Engineer: What surface does this nanobody cover on its target, Immunity protein 41 from Pseudomonas?

Target: MDPHAVIARNFVGGEAYEDASFIGRLHEAGLWDREEYWLLEWALYLIATETSFSQALSHRVFEIFSYSSLLFGCHFDRKDRFKIRNLKRKQIYDFRERFHMVFEGFFAGKMPTPARFDEPNPWLVGGT

Starting nanobody: EVQLLESGGGLVQPGGSLRLSCAASGFTFDDFGMSWVRQAPGKGPEWVSGIFDDVQTKYYADSVKGRFTISRDNSKNTLYLQMNSLRAEDTAVYYCARLSKVGGFIFIDYRGQGTLVTVSS

Analyst: It covers a helical face bearing W42, Y45, L46 and T49, and the target's tail from P122 to T128. The nanobody's CDR3 loop pairs backbone to backbone with that tail, while its framework meets target E35, P122 and W123. All structures and binding effects here are computed, not measured. Numbering is sequential along each chain, with no antibody scheme.

Engineer: How does the variant with K58T and S100K rank against the start?

Analyst: Above it in predicted binding, so both substitutions are kept. Neither position, 58 in CDR2 or 100 in CDR3, holds a steady target contact before or after. Binder I106 gains packing against target T128 and binder W47 leaves target P122, which does not clearly explain the gain.

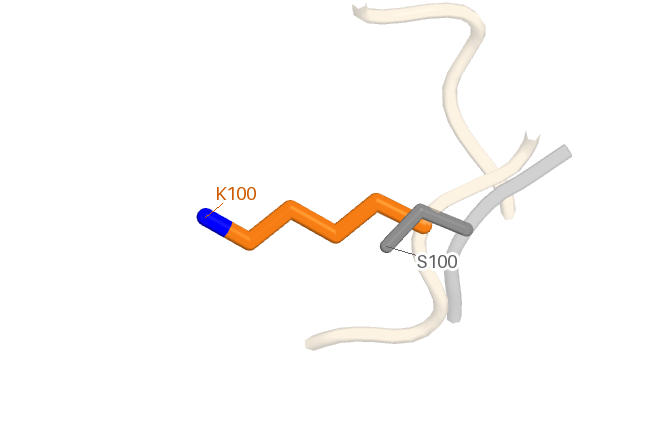
S100K, with no target residue near enough to draw; close-ups show old side chains in gray, new ones in orange and target residues in blue. In every panel, a dashed line is a polar contact in that particular model; the text counts only contacts that most of the models share.

Engineer: Is G104R with F105L expected to keep, gain or lose binding?

Analyst: Likely to lose a great deal. In the best design so far, CDR3's G104 makes a backbone hydrogen bond with target T128, and binder F105 rests against target Y45, M111 and P114. The variant cannot be placed reliably, and either substitution could be responsible.

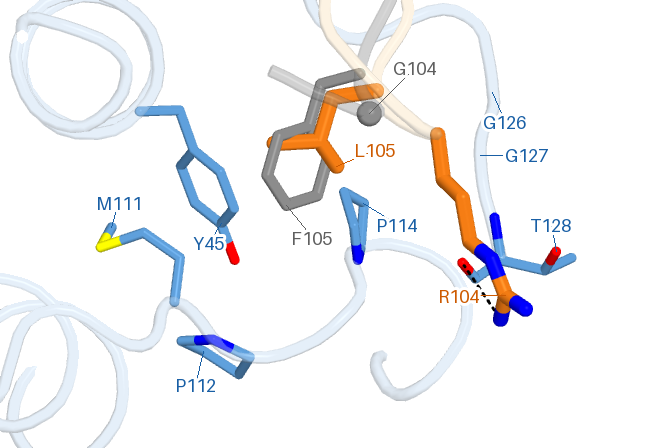
G104R and F105L beside target Y45, M111, P114 and T128.

Engineer: Does V102S with F105T make a stronger binder or a weaker one?

Analyst: A far weaker one is predicted, with no trustworthy pose. Binder V102 normally lies against target T49, and binder F105 against the largely nonpolar patch around target Y45. Small polar side chains plausibly cover these surfaces poorly, though their effects cannot be separated.

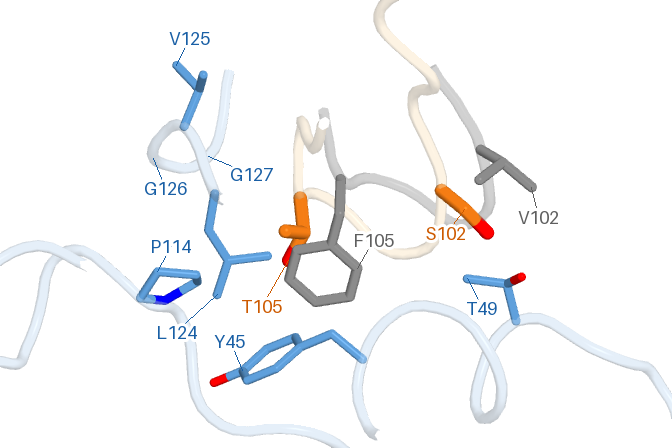
V102S and F105T near target Y45, T49 and P114.

Engineer: Will G104L alone let the binder engage more strongly?

Analyst: No, less strongly, by prediction. The backbone bond to target T128 disappears, as does binder I106's packing there, and leucine only grazes target G126 and G127. Glycine may permit a backbone shape that larger residues resist.

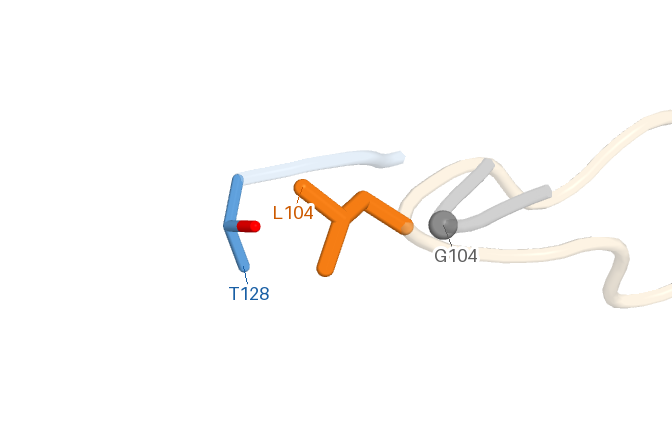
G104L beside target T128.

Engineer: Tell me if G33N with V55G compromises binding.

Analyst: Yes, predicted binding falls. These CDR1 and CDR2 positions have no lasting target contact in either form. Binder I106 loses its packing on target T128, but the cause of the decline is unclear.

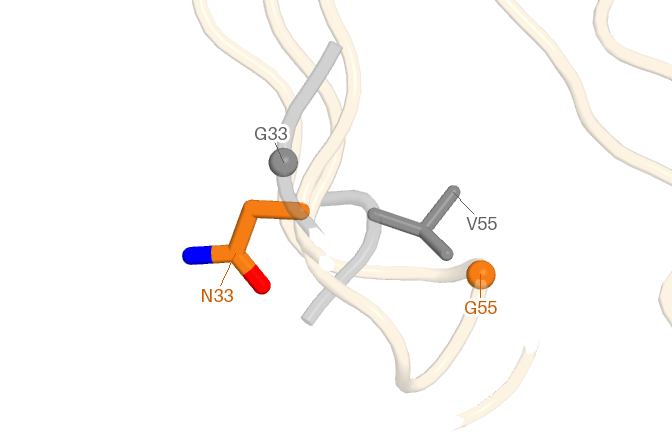
G33N and V55G, with no target residue close enough to draw.

Engineer: Where does I106Q rank against the best design so far?

Analyst: Far below it in predicted binding. Binder I106 forms backbone hydrogen bonds with target V125 and G126, and packs against both and T128. Glutamine leaves no dependable pose. It could make the same backbone bonds, so the side chain appears to matter too.

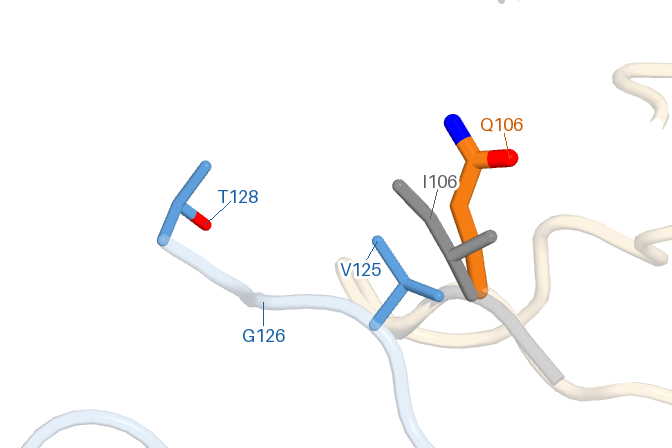
I106Q alongside target V125, G126 and T128.

Engineer: Should V102A with I108V keep, gain or lose binding?

Analyst: It is likely to gain, and both substitutions carry forward. Binder A102 still touches target T49. Binder V108 keeps the backbone's hydrogen bonds to target W42 and W123 and packs on W123, but no longer on V125. Elsewhere, binder W47 regains target P122 and binder I106 leaves target T128. The smaller side chains may seat better, though neither earns the credit alone.

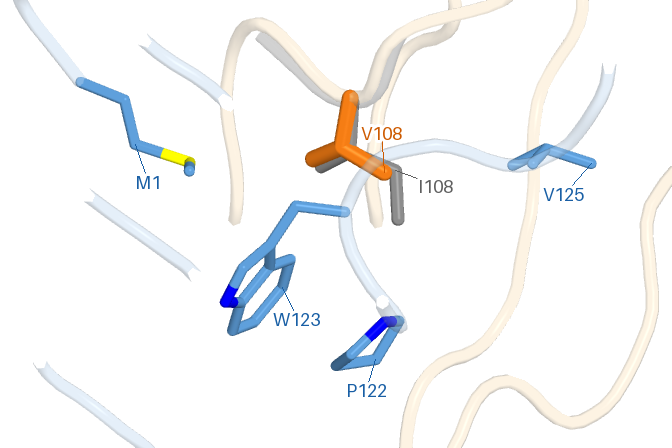
I108V among target M1, P122, W123 and V125.

Engineer: Which better describes F107V, stronger or weaker?

Analyst: Stronger, as modelled, making it the best design so far. The phenylalanine touches target W42, Y45, L46, T49 and L124, whereas valine keeps only L46 and L124. Binder K100 now hydrogen-bonds to target T49, and it and binder F105 pack there in place of A102. Removing the ring may let CDR3 settle against the helix, outweighing lost backbone bonds to target G126 and T128.

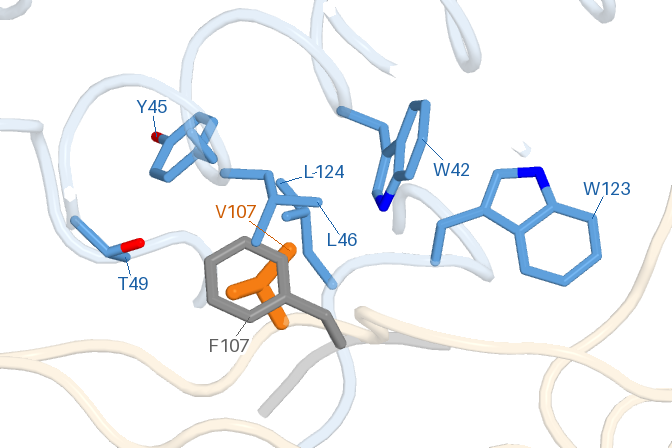
F107V facing target W42, Y45, L46, T49 and L124.

Engineer: Will K100V with G104P tighten engagement?

Analyst: No, it is expected to be far weaker, with no reliable placement. Valine cannot reproduce lysine's side-chain hydrogen bonding at target T49. Proline constrains the backbone where binder G104 currently bonds to target T113. Either could explain the loss.

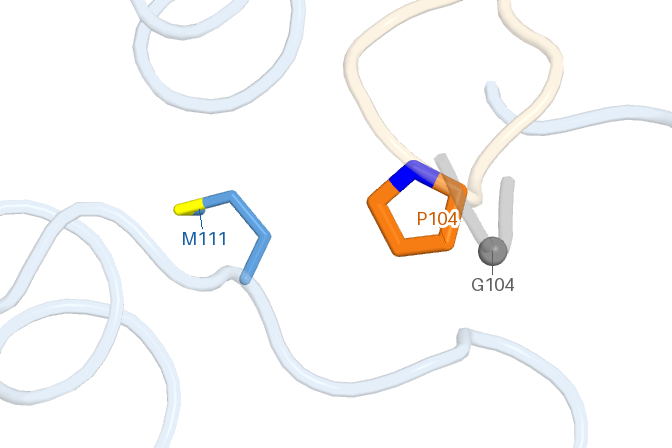
G104P near target M111, with the variant laid onto the earlier design's pose.

Engineer: Tell me whether L99M with F105I compromises binding.

Analyst: Yes, severely in the prediction, which leaves the pose uncertain. CDR3's L99 only brushes target V125, while binder F105 spans target Y45, T49, M111 and P114. Losing that broad ring is the likelier cause, but this pair does not isolate it.

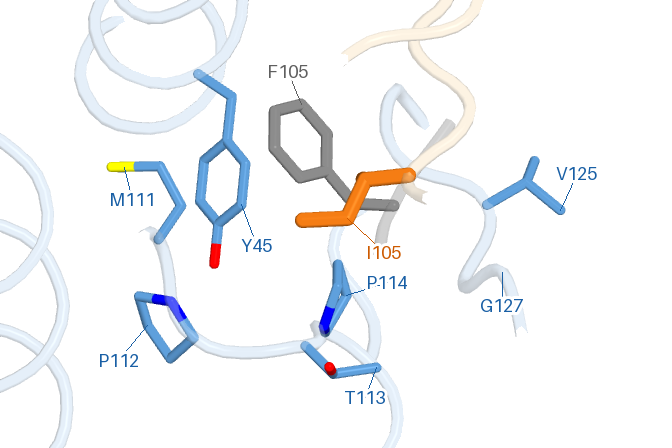
F105I beside target Y45, M111 and P114.

Engineer: How does V107Y with V108I rank?

Analyst: Far below the best design so far in computed binding, without a credible pose. Binder V107 fits against target L46 and L124, where tyrosine may crowd the helix. V108I restores the earlier isoleucine beside target W123, and its share is unknown.

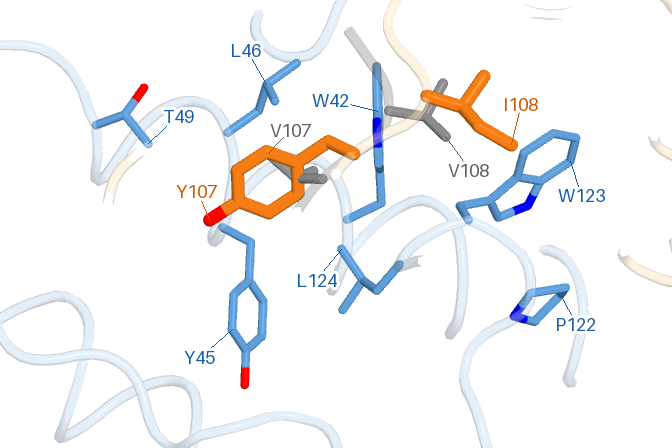
V107Y and V108I near target W42, L46, W123 and L124.

Engineer: Is F105M with I106Y expected to keep, gain or lose binding?

Analyst: Likely to lose. Methionine still reaches target Y45, M111 and P114, but not T49. Tyrosine keeps the backbone bond to target V125 without packing against it. Target E35 also trades its hydrogen bond with binder Q39 for one with binder G44's backbone. Thinner packing at either substituted position may be the cost.

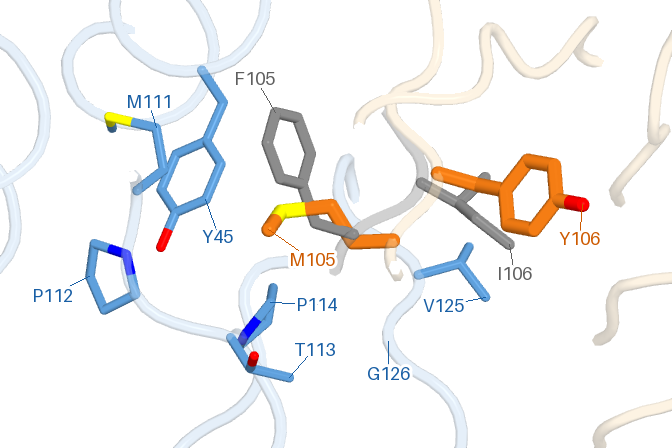
F105M and I106Y with target Y45, M111, P114 and V125.

Engineer: Is the variant with Y59R and L99Y a stronger binder or a weaker one?

Analyst: A stronger one by prediction, and both substitutions stay. Binder Y99 packs against target V125, which leucine only skims, and binder G104 gains a backbone bond with target G127. CDR2 position 59 shows no steady contact either way. The ring's reach is a plausible explanation, though arginine may contribute.

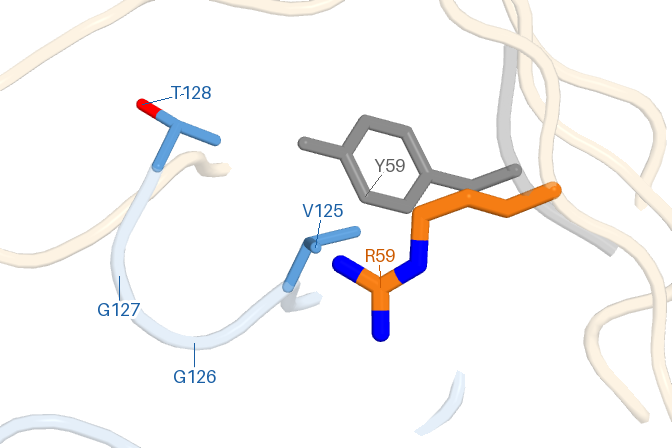
Y59R near target V125, G126, G127 and T128.

Engineer: Will I106R let the binder engage more strongly?

Analyst: Yes, in the model, and it joins the best design so far. Arginine preserves both the backbone bond and the packing with target V125, while binder V107 gains target Y45. Its long aliphatic stem may supply packing that glutamine cannot, while leaving the charge exposed to water.

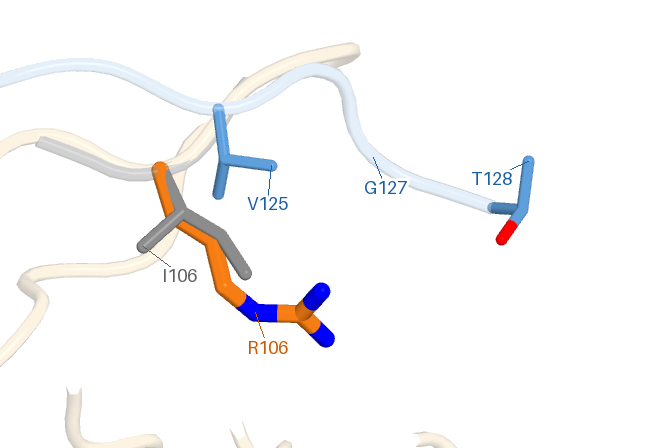
I106R alongside target V125, G127 and T128.

Engineer: Tell me if F105L by itself compromises binding.

Analyst: Yes, predicted binding drops sharply. Leucine retains target Y45 and P114 but misses T49 and M111. Binder G104 also loses its bond to target T113, and binder R106 its packing on target V125. New contacts elsewhere do not compensate, suggesting that this patch needs the ring's breadth as well as its hydrophobicity.

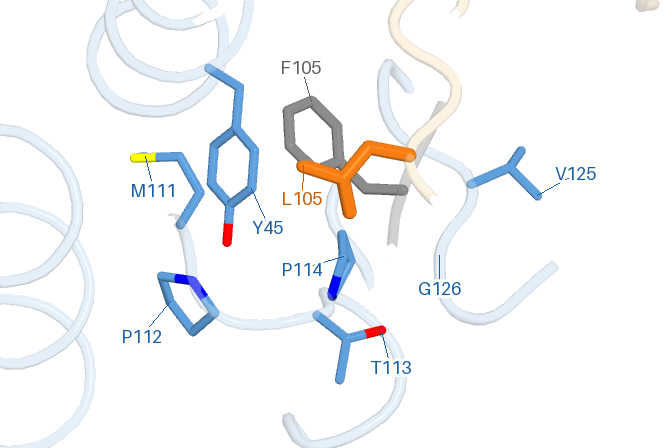
F105L against target Y45, M111, T113 and P114.

Engineer: Where does Y99A rank?

Analyst: Far below the best design so far in predicted binding. Alanine cannot reach target V125, and binder V107 leaves target Y45, although binder W47 and F52 pick up contacts on the tail. This supports a real contribution from the tyrosine's packing.

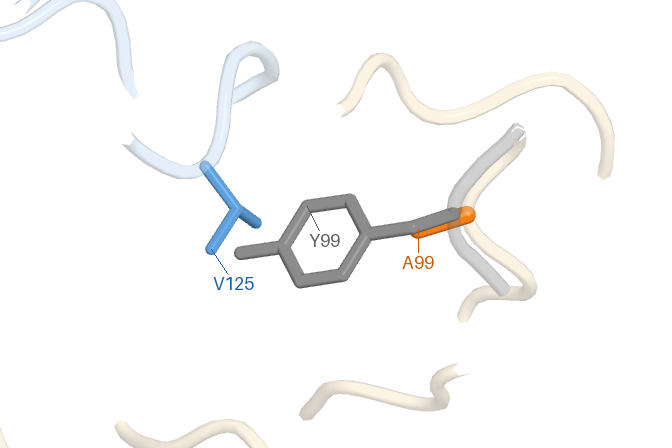
Y99A beside target V125.

Engineer: Should D109S keep, gain or lose binding?

Analyst: It is likely to lose heavily. CDR3's D109 lies against target L46, whereas serine holds no steady contact. The pose shifts and binder R106 stops packing on target V125. Aspartate may help hold the loop in position, since its contact alone hardly explains so large an effect.

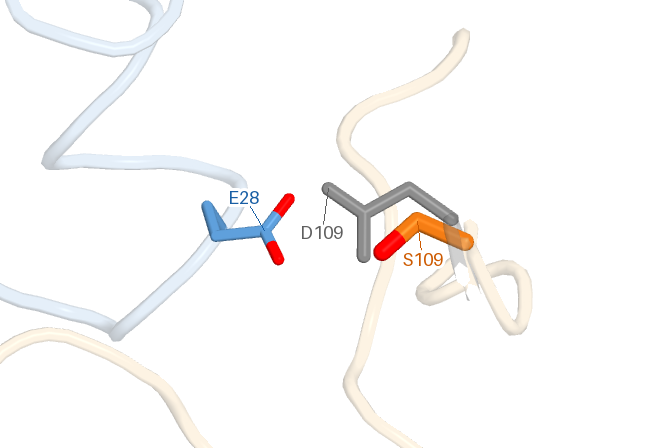
D109S near target E28, with the old binder laid onto the new pose.

Engineer: Which describes R59S with F105V, stronger or weaker?

Analyst: Much weaker, as predicted. Serine gives up arginine's faint touch on the target's tail. Valine, like leucine, keeps target Y45 and P114 but misses T49 and M111, and binder G104's bond to target T113 goes. The resemblance points to position 105 without clearing R59S.

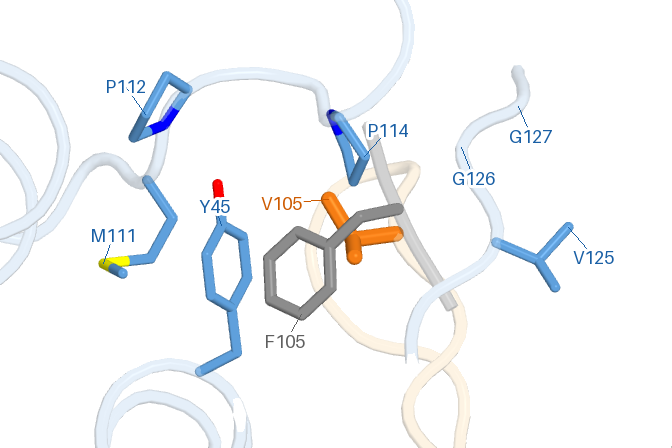
F105V near target Y45, M111 and P114.

Engineer: Which design is best overall?

Analyst: The one carrying K58T, Y59R, L99Y, S100K, V102A, I106R, F107V and I108V. Its predicted binding is far better than the start's, and its interface is confidently modelled.

Final design: EVQLLESGGGLVQPGGSLRLSCAASGFTFDDFGMSWVRQAPGKGPEWVSGIFDDVQTTRYADSVKGRFTISRDNSKNTLYLQMNSLRAEDTAVYYCARYKKAGGFRVVDYRGQGTLVTVSS

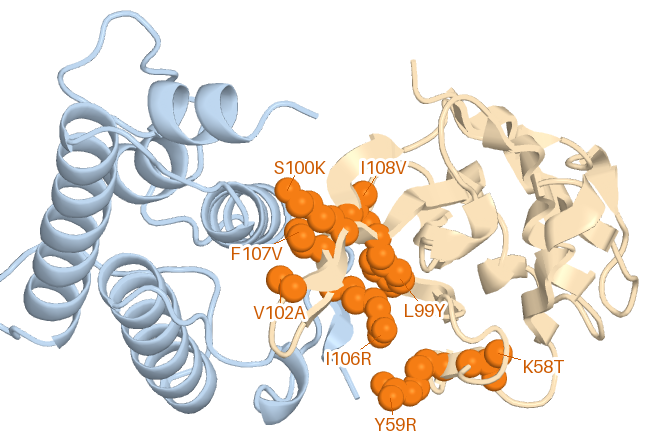
The whole final complex, with the target pale blue, the binder pale orange and side chains that differ from the start as orange spheres.

Engineer: What does this target want from a binder?

Analyst: The predictions favor a CDR3 whose backbone at 104, 106 and 108 pairs with the target's tail. Around it, framework V37, P45 and R111 surround target W123, and binder Q39 hydrogen-bonds to target E35.

Within CDR3, they favor phenylalanine at 105 across target Y45, T49, M111 and P114, tyrosine at 99 against target V125, and lysine at 100 bonding to target T49. Glycine suits 104 and aspartate 109. Position 106 does best with arginine, which still packs on target V125. Compact valine is preferred at 107 and fits at 108, though the latter is only assessed alongside other substitutions.

They argue against replacing the ring at 105, adding bulk at 104 or 107, putting glutamine at 106, or trimming 99 or 109.